Designing a minibinder against a NUDIX domain-containing protein

The target is a NUDIX domain-containing protein, possibly just one domain of it. Its site combines strand residues, loops and a short helix, with many acidic side chains among a few hydrophobic and basic ones.

Target sequence: MSEVLVVAKAYAYVTRPTSESSLLLFEHPHPDKGIQVPKGGIEDGEDPREAVVRELREETGIDAHREVSFLAEDTWEHPEKQKRYRRHFFRVTVEDSRDEWVHTVTGSGSDAGDDYRCFFADPTEVRVDADMDDYLDRL

Starting binder, 91 residues: MSEEKVKKLLEKLEKEDDKSEAKYIAQNAYYEGKVSEIELLKAMILYTESRIKRAKKELPEDERKRRLFLNSQERSLEKLKKELEKLEKSQ

Folding the sequences together gives this model.
């Protein structure tokens, strides 16, 4: 029993130099989902660092960053049987002045066209969904 | 004995301060057939409890990082205990 579907995912912990304790989060419009960090699948042949920047753009509209640095990699068990995520977590520093906005998700995924309510907040004061906060202590 | 296997795995995990490396060690022991899934979960529970206890006991040099660490670890502990309970009930 050593073979399971492994899906590579990239996760962004997005901070601003002027307020490093605030993390970029979004509210998913679906009622069963909670507050999340930007994340998405790493495409075949794609560098994980490039994937995290692409997903940030698609899910939040931020298309400029100062720095991307690696934080952690692990294997996370998806609630669906026989499926695991190989998670890649990155710190992404941006110079976006918006504190809160709505972004219509772009790209070709199942969430394309959904409106994400993006905001910066202290993650110690907000519950982040699906163990996406596992490596915040490395920031 | 099952208890012996849990103890041996826990001893290896406790040598590792980095939780992602400890998780890797534990998962490999399971994939290599050295421990059962129940034994894996029991070892991870004890390891996680030990780290939570230490983090709550020590004076933090960075209270924010301690809070972020505890949030993650306490959630993980809840999930591990739920999964163990589910597996033990299905026997």
């Amino acid at each position: 029993m050593s073979e399971v579907l492994v899906v590579a995912k990239a996760y962004a912990y997005v901070t601003r130099p002027t307020s490093e304790s605030s993390l970029l989060l979004f509210e998913h419009p679906h009622p069963d989902k909670g507050i999340q960090v930007p994340k998405g699948g790493i495409e075949d042949g794609e560098d994980p660092r490039e994937a995290v920047v692409r997903e940030l753009r698609e899910e939040t509209g931020i298309d400029a960053h100062r720095e991307v640095s690696f934080l952690a990699e692990d294997t996370w068990e998806h609630p669906e049987k026989q499926k695991r995520y190989r998670r890649h977590f990155f710190r992404v520093t941006v110079e976006d002045s918006r504190d809160e906005w709505v972004h219509t998700v772009t790209g070709s995924g199942s969430d394309a066209g959904d409106d994400y309510r993006c905001f910066f907040a202290d993650p110690t004061e907000v519950r982040v969904d699906a163990d996406m906060d596992d490596y915040l202590d490395r920031l | 004995m099952s208890e012996e296997k849990v103890k041996k795995l826990l001893e290896k995990l406790e040598k590792e301060d980095d939780k992602s490396e400890a998780k890797y060690i534990a998962q490999n022991a399971y994939y290599e057939g050295k421990v059962s899934e129940i034994e894996l979960l029991k070892a991870m529970i004890l390891y996680t409890e030990s780290r939570i206890k230490r983090a709550k006991k020590e004076l933090p040099e960075d209270e924010r990082k301690r809070r972020l660490f505890l949030n993650s670890q306490e959630r993980s502990l809840e999930k591990l205990k739920k999964e163990l309970e589910k597996l033990e009930k299905s026997q």

Every structure here is computed, and every gain, loss or neutral effect is an estimate, not a measurement. Each mutant is made from and compared with the template, the best design so far.

1. Q: What does Q27S do in the binder's helix 2? A: It is predicted to be highly advantageous. Q27 only grazes target T75, whereas serine packs against target E77 and hydrogen-bonds to E77 and R84. A short side chain whose hydroxyl can both donate and accept hydrogen bonds seems to suit this acid and base. Binder K23 also gains a salt bridge to target D134, although some hydrogen bonds elsewhere disappear. Q27S enters the template.

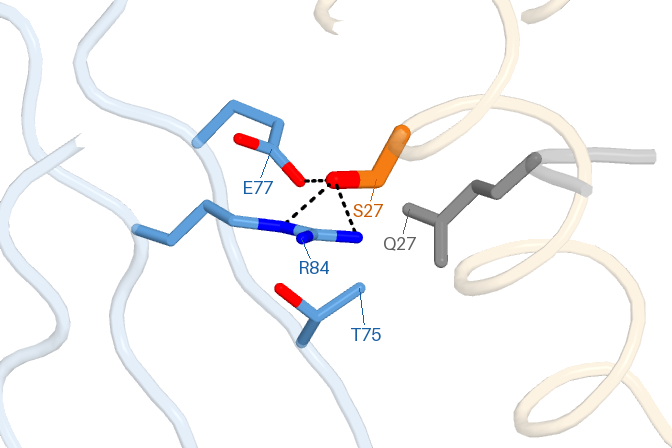
Q27S beside target T75, E77 and R84, with the old side chain gray, the new one orange and target residues blue. Dashes in these pictures mark polar contacts in a single prediction; only those that persist from model to model count as bonds in the text.

2. Q: How does L68A, in helix 4, fare? A: The mutant is far inferior by the score. Leucine nestles against target P123, T124, L136 and D137, and with alanine the binder has no reliably predicted placement. A methyl group probably leaves too much of this partly hydrophobic patch unfilled. L68 stays.

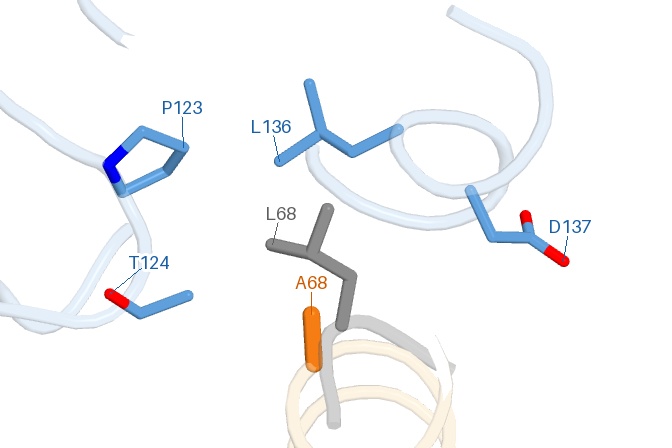
L68A overlaid on the template's pose, with target P123, T124, L136 and D137.

3. Q: What about R64G, a turn earlier in that helix? A: This edit is predicted to be severely damaging. Arginine lies against target S21, hydrogen-bonds to its backbone and forms a salt bridge with D122. With glycine, the modelled complex becomes uncertain. Losing the side chain removes those interactions, and glycine's flexibility may also loosen the helix. R64 is retained.

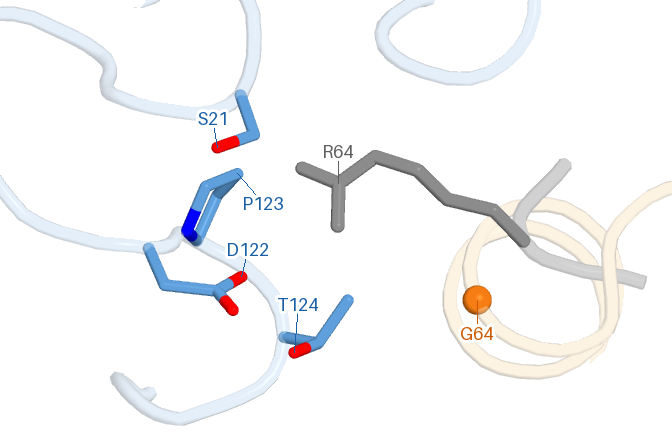
R64G with target S21, D122, P123 and T124.

4. Q: What follows from S27R in helix 2? A: By the score, it is greatly inferior. Serine bonds to both target E77 and R84, while the arginine mutant finds no dependable pose. Arginine could in principle pair with E77, but it is long and brings positive charge near R84. Since glutamine also trails serine, space is plausibly tight here. The template keeps S27.

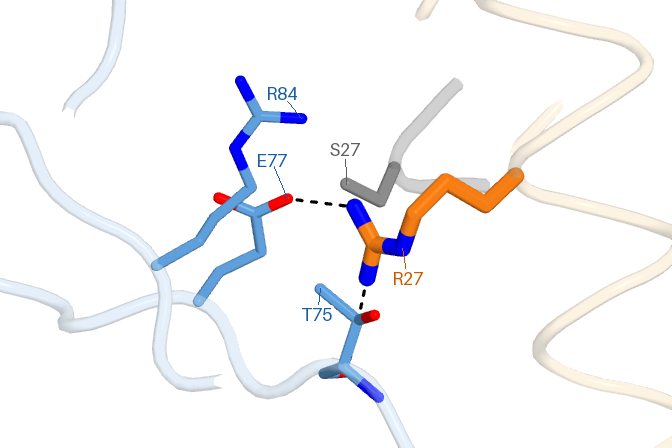
S27R with target T75, E77 and R84.

5. Q: And S20A, near the start of helix 2? A: The edit is predicted to be advantageous. Both serine and alanine rest on target Y135, so the contact alone does not explain the gain. Alanine favors helices, and its nonpolar methyl may sit more comfortably against an aromatic ring. Farther away, binder E37 trades packing on target P79 for a salt bridge with K81. S20A is carried forward.

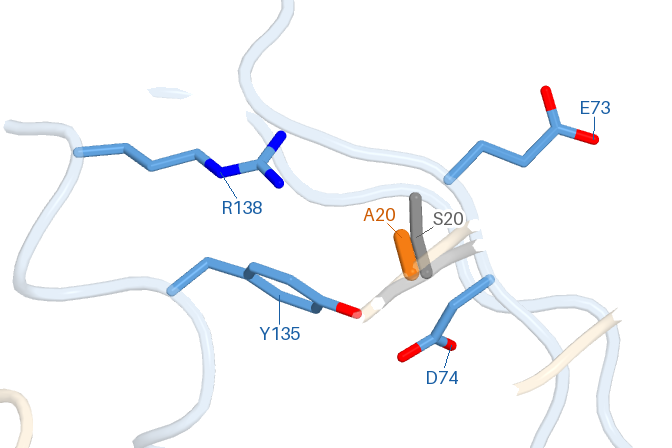
S20A with target E73, D74, Y135 and R138.

6. Q: What happens with L68H in helix 4? A: Heavy damage is predicted. Leucine's fit against target P123, T124, L136 and D137 gives way to a complex that cannot be modelled with confidence. Histidine offers bulk, but as a flat, polar ring. Taken with alanine, this suggests that the patch needs both volume and aliphatic character. Leucine remains.

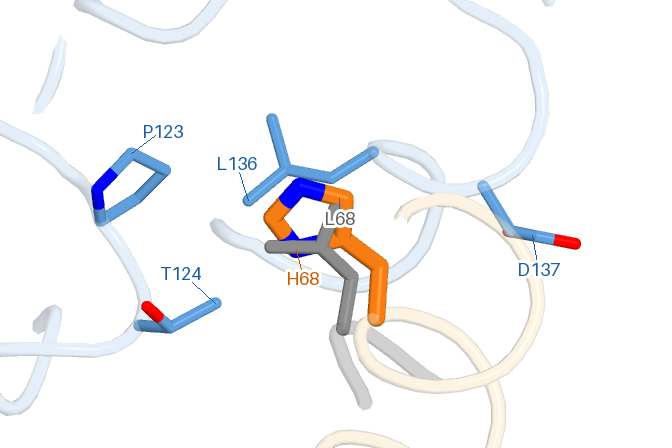
L68H with target P123, T124, L136 and D137.

7. Q: How does A20K compare in helix 2? A: It proves far inferior by the score. Alanine packs on target Y135, and with lysine no convincing arrangement emerges. Serine and alanine both fit, so a long side chain probably crowds the spot, and its charge may be unwelcome near target R138. A20 is kept.

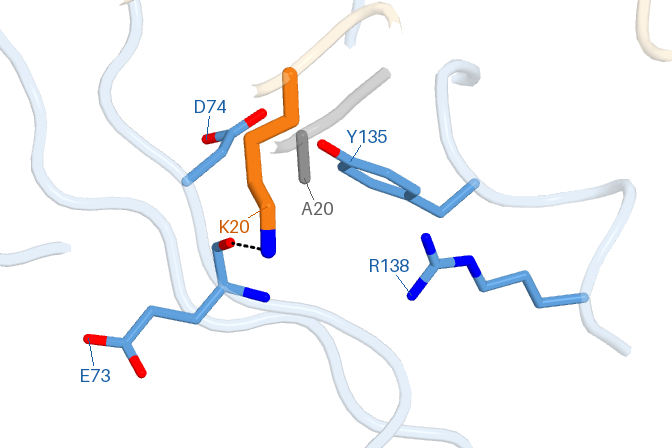
A20K with target E73, D74, Y135 and R138.

8. Q: What does L68A do now that the template contains A20? A: Again, it is predicted to be very damaging. Leucine still covers target P123, T124, L136 and D137, and shortening it again leaves the pose unresolved. The dependence on leucine appears in both backgrounds, and the template is unchanged.

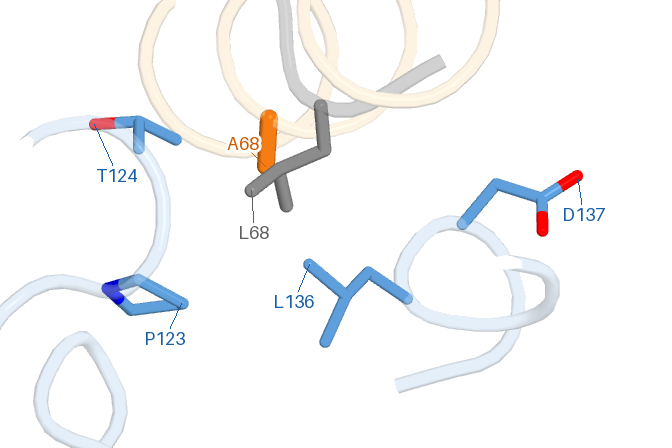
L68A with target P123, T124, L136 and D137.

9. Q: What is the effect of E32F in helix 2? A: The score marks it as much inferior. Glutamate has no lasting target contact, whereas phenylalanine reaches target M1. However, binder K23 and Y24 stop packing on target D74, and Y24 loses its hydrogen bond to that residue's backbone. The new contact may shift the helix at the expense of more useful ones. E32 stays.

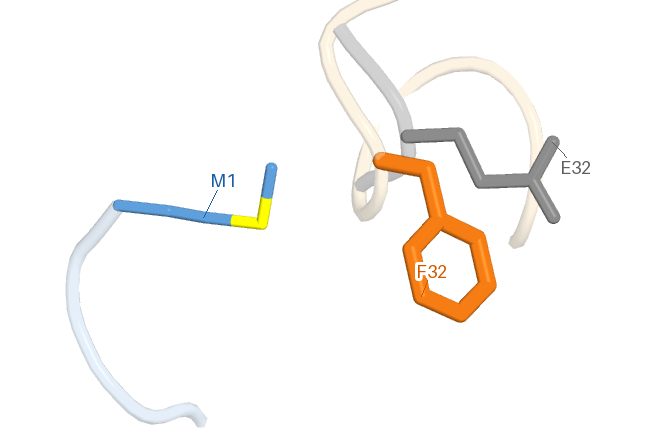
E32F with target M1.

10. Q: How do Y31M and E32R in helix 2 fare with Q73T in helix 4? A: Together they are predicted to be strongly damaging. Y31 packs on target V4 and R84 and hydrogen-bonds to E77, while methionine, lacking a hydroxyl, keeps only the R84 packing. Neither residue at 32 holds a steady contact, and threonine gives up Q73's faint touch on target D134. The D74 contacts lost with E32F vanish here too. No single edit can be blamed, and none is adopted.

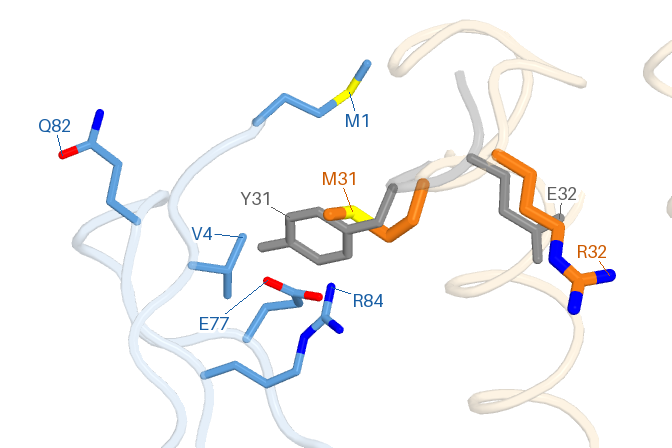
Y31M and E32R with target M1, V4, E77, Q82 and R84.

11. Q: What about D18W in the loop before helix 2, Y24F within that helix and S72R in helix 4? A: The combination is inferior by a wide margin in score. In the template, D18 pairs with target R138, Y24 packs on D74 and T75 and bonds to the D74 backbone, and S72 packs on D133 and bonds to D134. The mutant has no trustworthy pose. A lost charge, a missing hydroxyl or crowding at 72 could each contribute. The template stands.

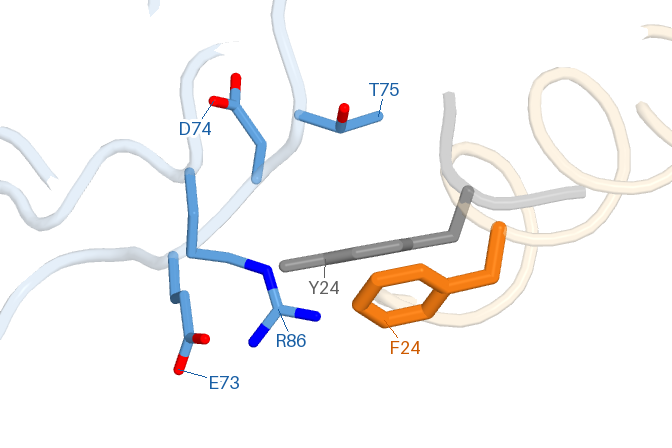
Y24F overlaid on the template's pose, with target E73, D74, T75 and R86.

12. Q: What comes of Y24W in helix 2 with R64Y and R67Q in helix 4? A: The set is predicted to be damaging. Tryptophan keeps the packing on target D74 and T75, adds R86 and moves its hydrogen bond to the E73 backbone. Y64 contacts target S21, D122 and T124, but replaces the D122 salt bridge with a hydrogen bond and loses the S21 backbone bond. Q67, like arginine, rests on T124. Removing two positive charges facing an acidic site may cost more than the added packing repays. All three are dropped.

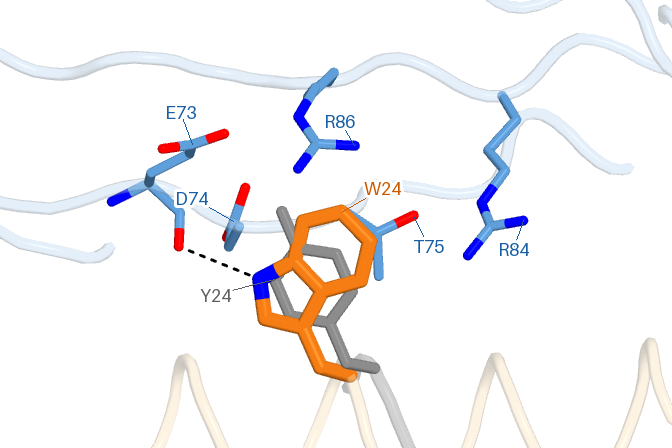
Y24W with target E73, D74, T75, R84 and R86.

13. Q: How do Y24I and Y31Q in helix 2 fare with E37M in helix 3? A: This mutant is superior by the score. Isoleucine keeps only the packing on target D74, so tyrosine's hydrogen bond is dispensable in this setting. Glutamine preserves Y31's contacts with target V4, E77 and R84 and adds packing on E77. Methionine exchanges the salt bridge with target K81 for nonpolar contact with P79. Binder K23 now reaches target W76, and S27 and Y30 gain packing on E77, suggesting a closer fit along the strand. The credit belongs to the set, and all three join the template.

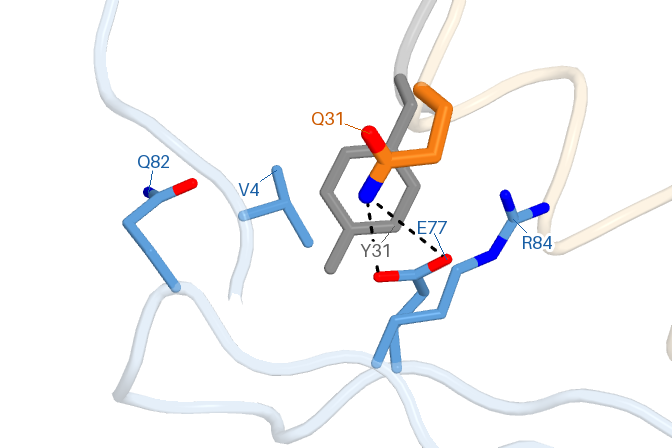
Y31Q with target V4, E77, Q82 and R84.

14. Q: What does L40Q do in helix 3? A: It is predicted to be badly damaging. Leucine packs against target W76 and E77, whereas glutamine merely brushes E77 and H78. New contacts form with target P79 and Q82, but the binder's D18 salt bridge and its A20 packing on target Y135 are lost, as is K23 packing on D74. A polar amide probably covers tryptophan poorly, letting the binder shift. L40 remains.

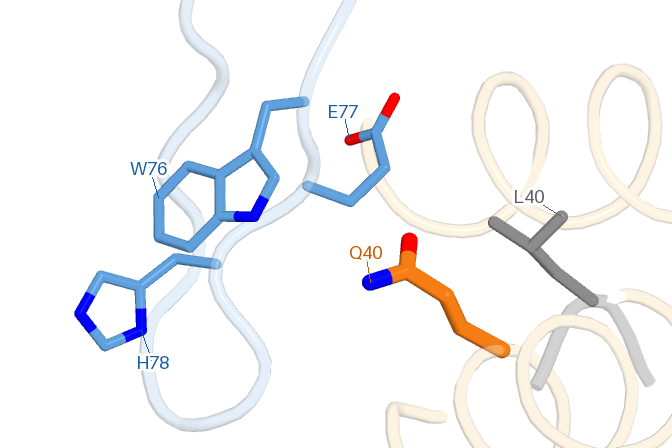
L40Q with target W76, E77 and H78.

15. Q: And E83Q, farther along helix 4? A: The edit is predicted to be tolerated, with little change either way. Glutamate and glutamine are similar in shape and both pack on target P79, so charge seems unimportant here. Elsewhere, binder F69 gains packing on target D137 while K23 loses its salt bridge to D74. With no clear gain, E83 is kept.

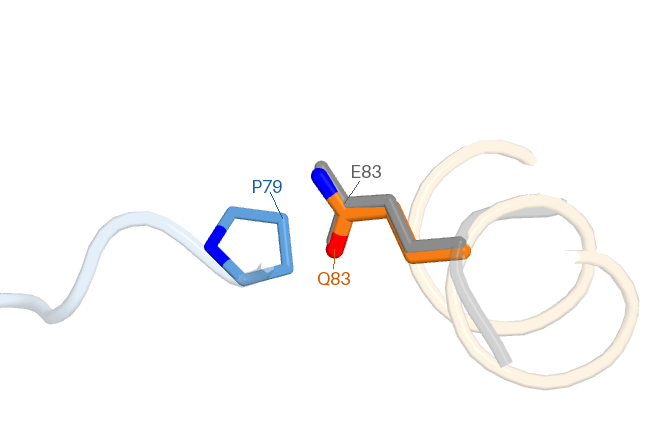
E83Q with target P79.

16. Q: What does A20K do in the template containing I24, Q31 and M37? A: Once more it is far inferior by the score. Alanine sits against target Y135, and lysine leaves the binder's position in doubt. The apparent need for a small residue persists despite the intervening edits, so A20 stays.

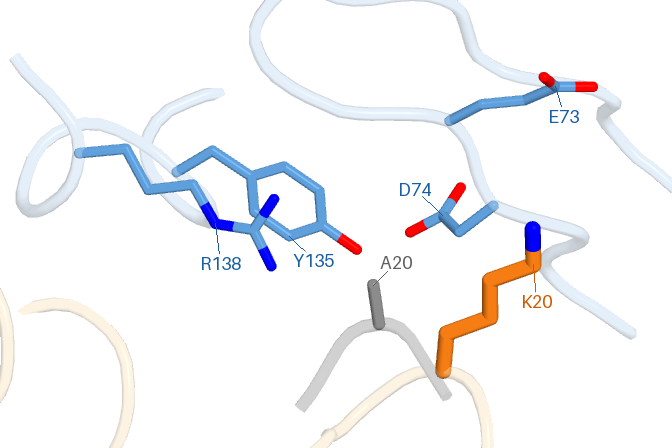
A20K with target E73, D74, Y135 and R138.

The best design overall is mutant 13, carrying S20A, Y24I, S27, Q31 and M37 through the three accepted steps, the last three residues arising from Q27S, Y31Q and E37M. It is far superior to the start by the score, and its interface is predicted with confidence.

Final sequence: MSEEKVKKLLEKLEKEDDKAEAKIIASNAYQEGKVSMIELLKAMILYTESRIKRAKKELPEDERKRRLFLNSQERSLEKLKKELEKLEKSQ

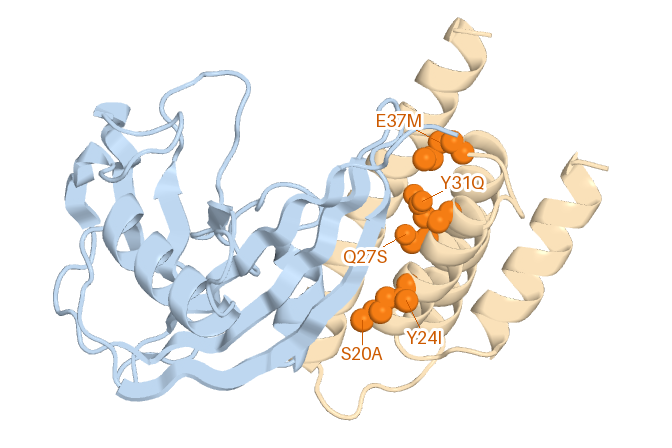
The whole final complex, with the target pale blue, the binder pale orange and side chains that differ from the start as orange spheres.

What does this target want? The predictions favor two leucine anchors on the binder: L68 against target P123, T124 and L136, and L40 against target W76. They favor small residues on helix 2, with alanine at 20 facing target Y135 and serine at 27 bonding to target E77 and R84. Arginine at 64 suits target D122 and the S21 backbone, while I24, Q31 and M37 are favored as a group.

Charge pairing completes the modelled interface, with binder K23, R75 and K79 meeting target D74, D133 and D131, and binder D18 meeting target R138, though none is tested alone. Binder position 83 accepts either acid or amide. The predictions argue against long basic side chains at 20 or 27, glycine at 64, alanine or histidine at 68, a polar amide at 40, and an aromatic at 32 that gains a peripheral contact while those with target D74 slip.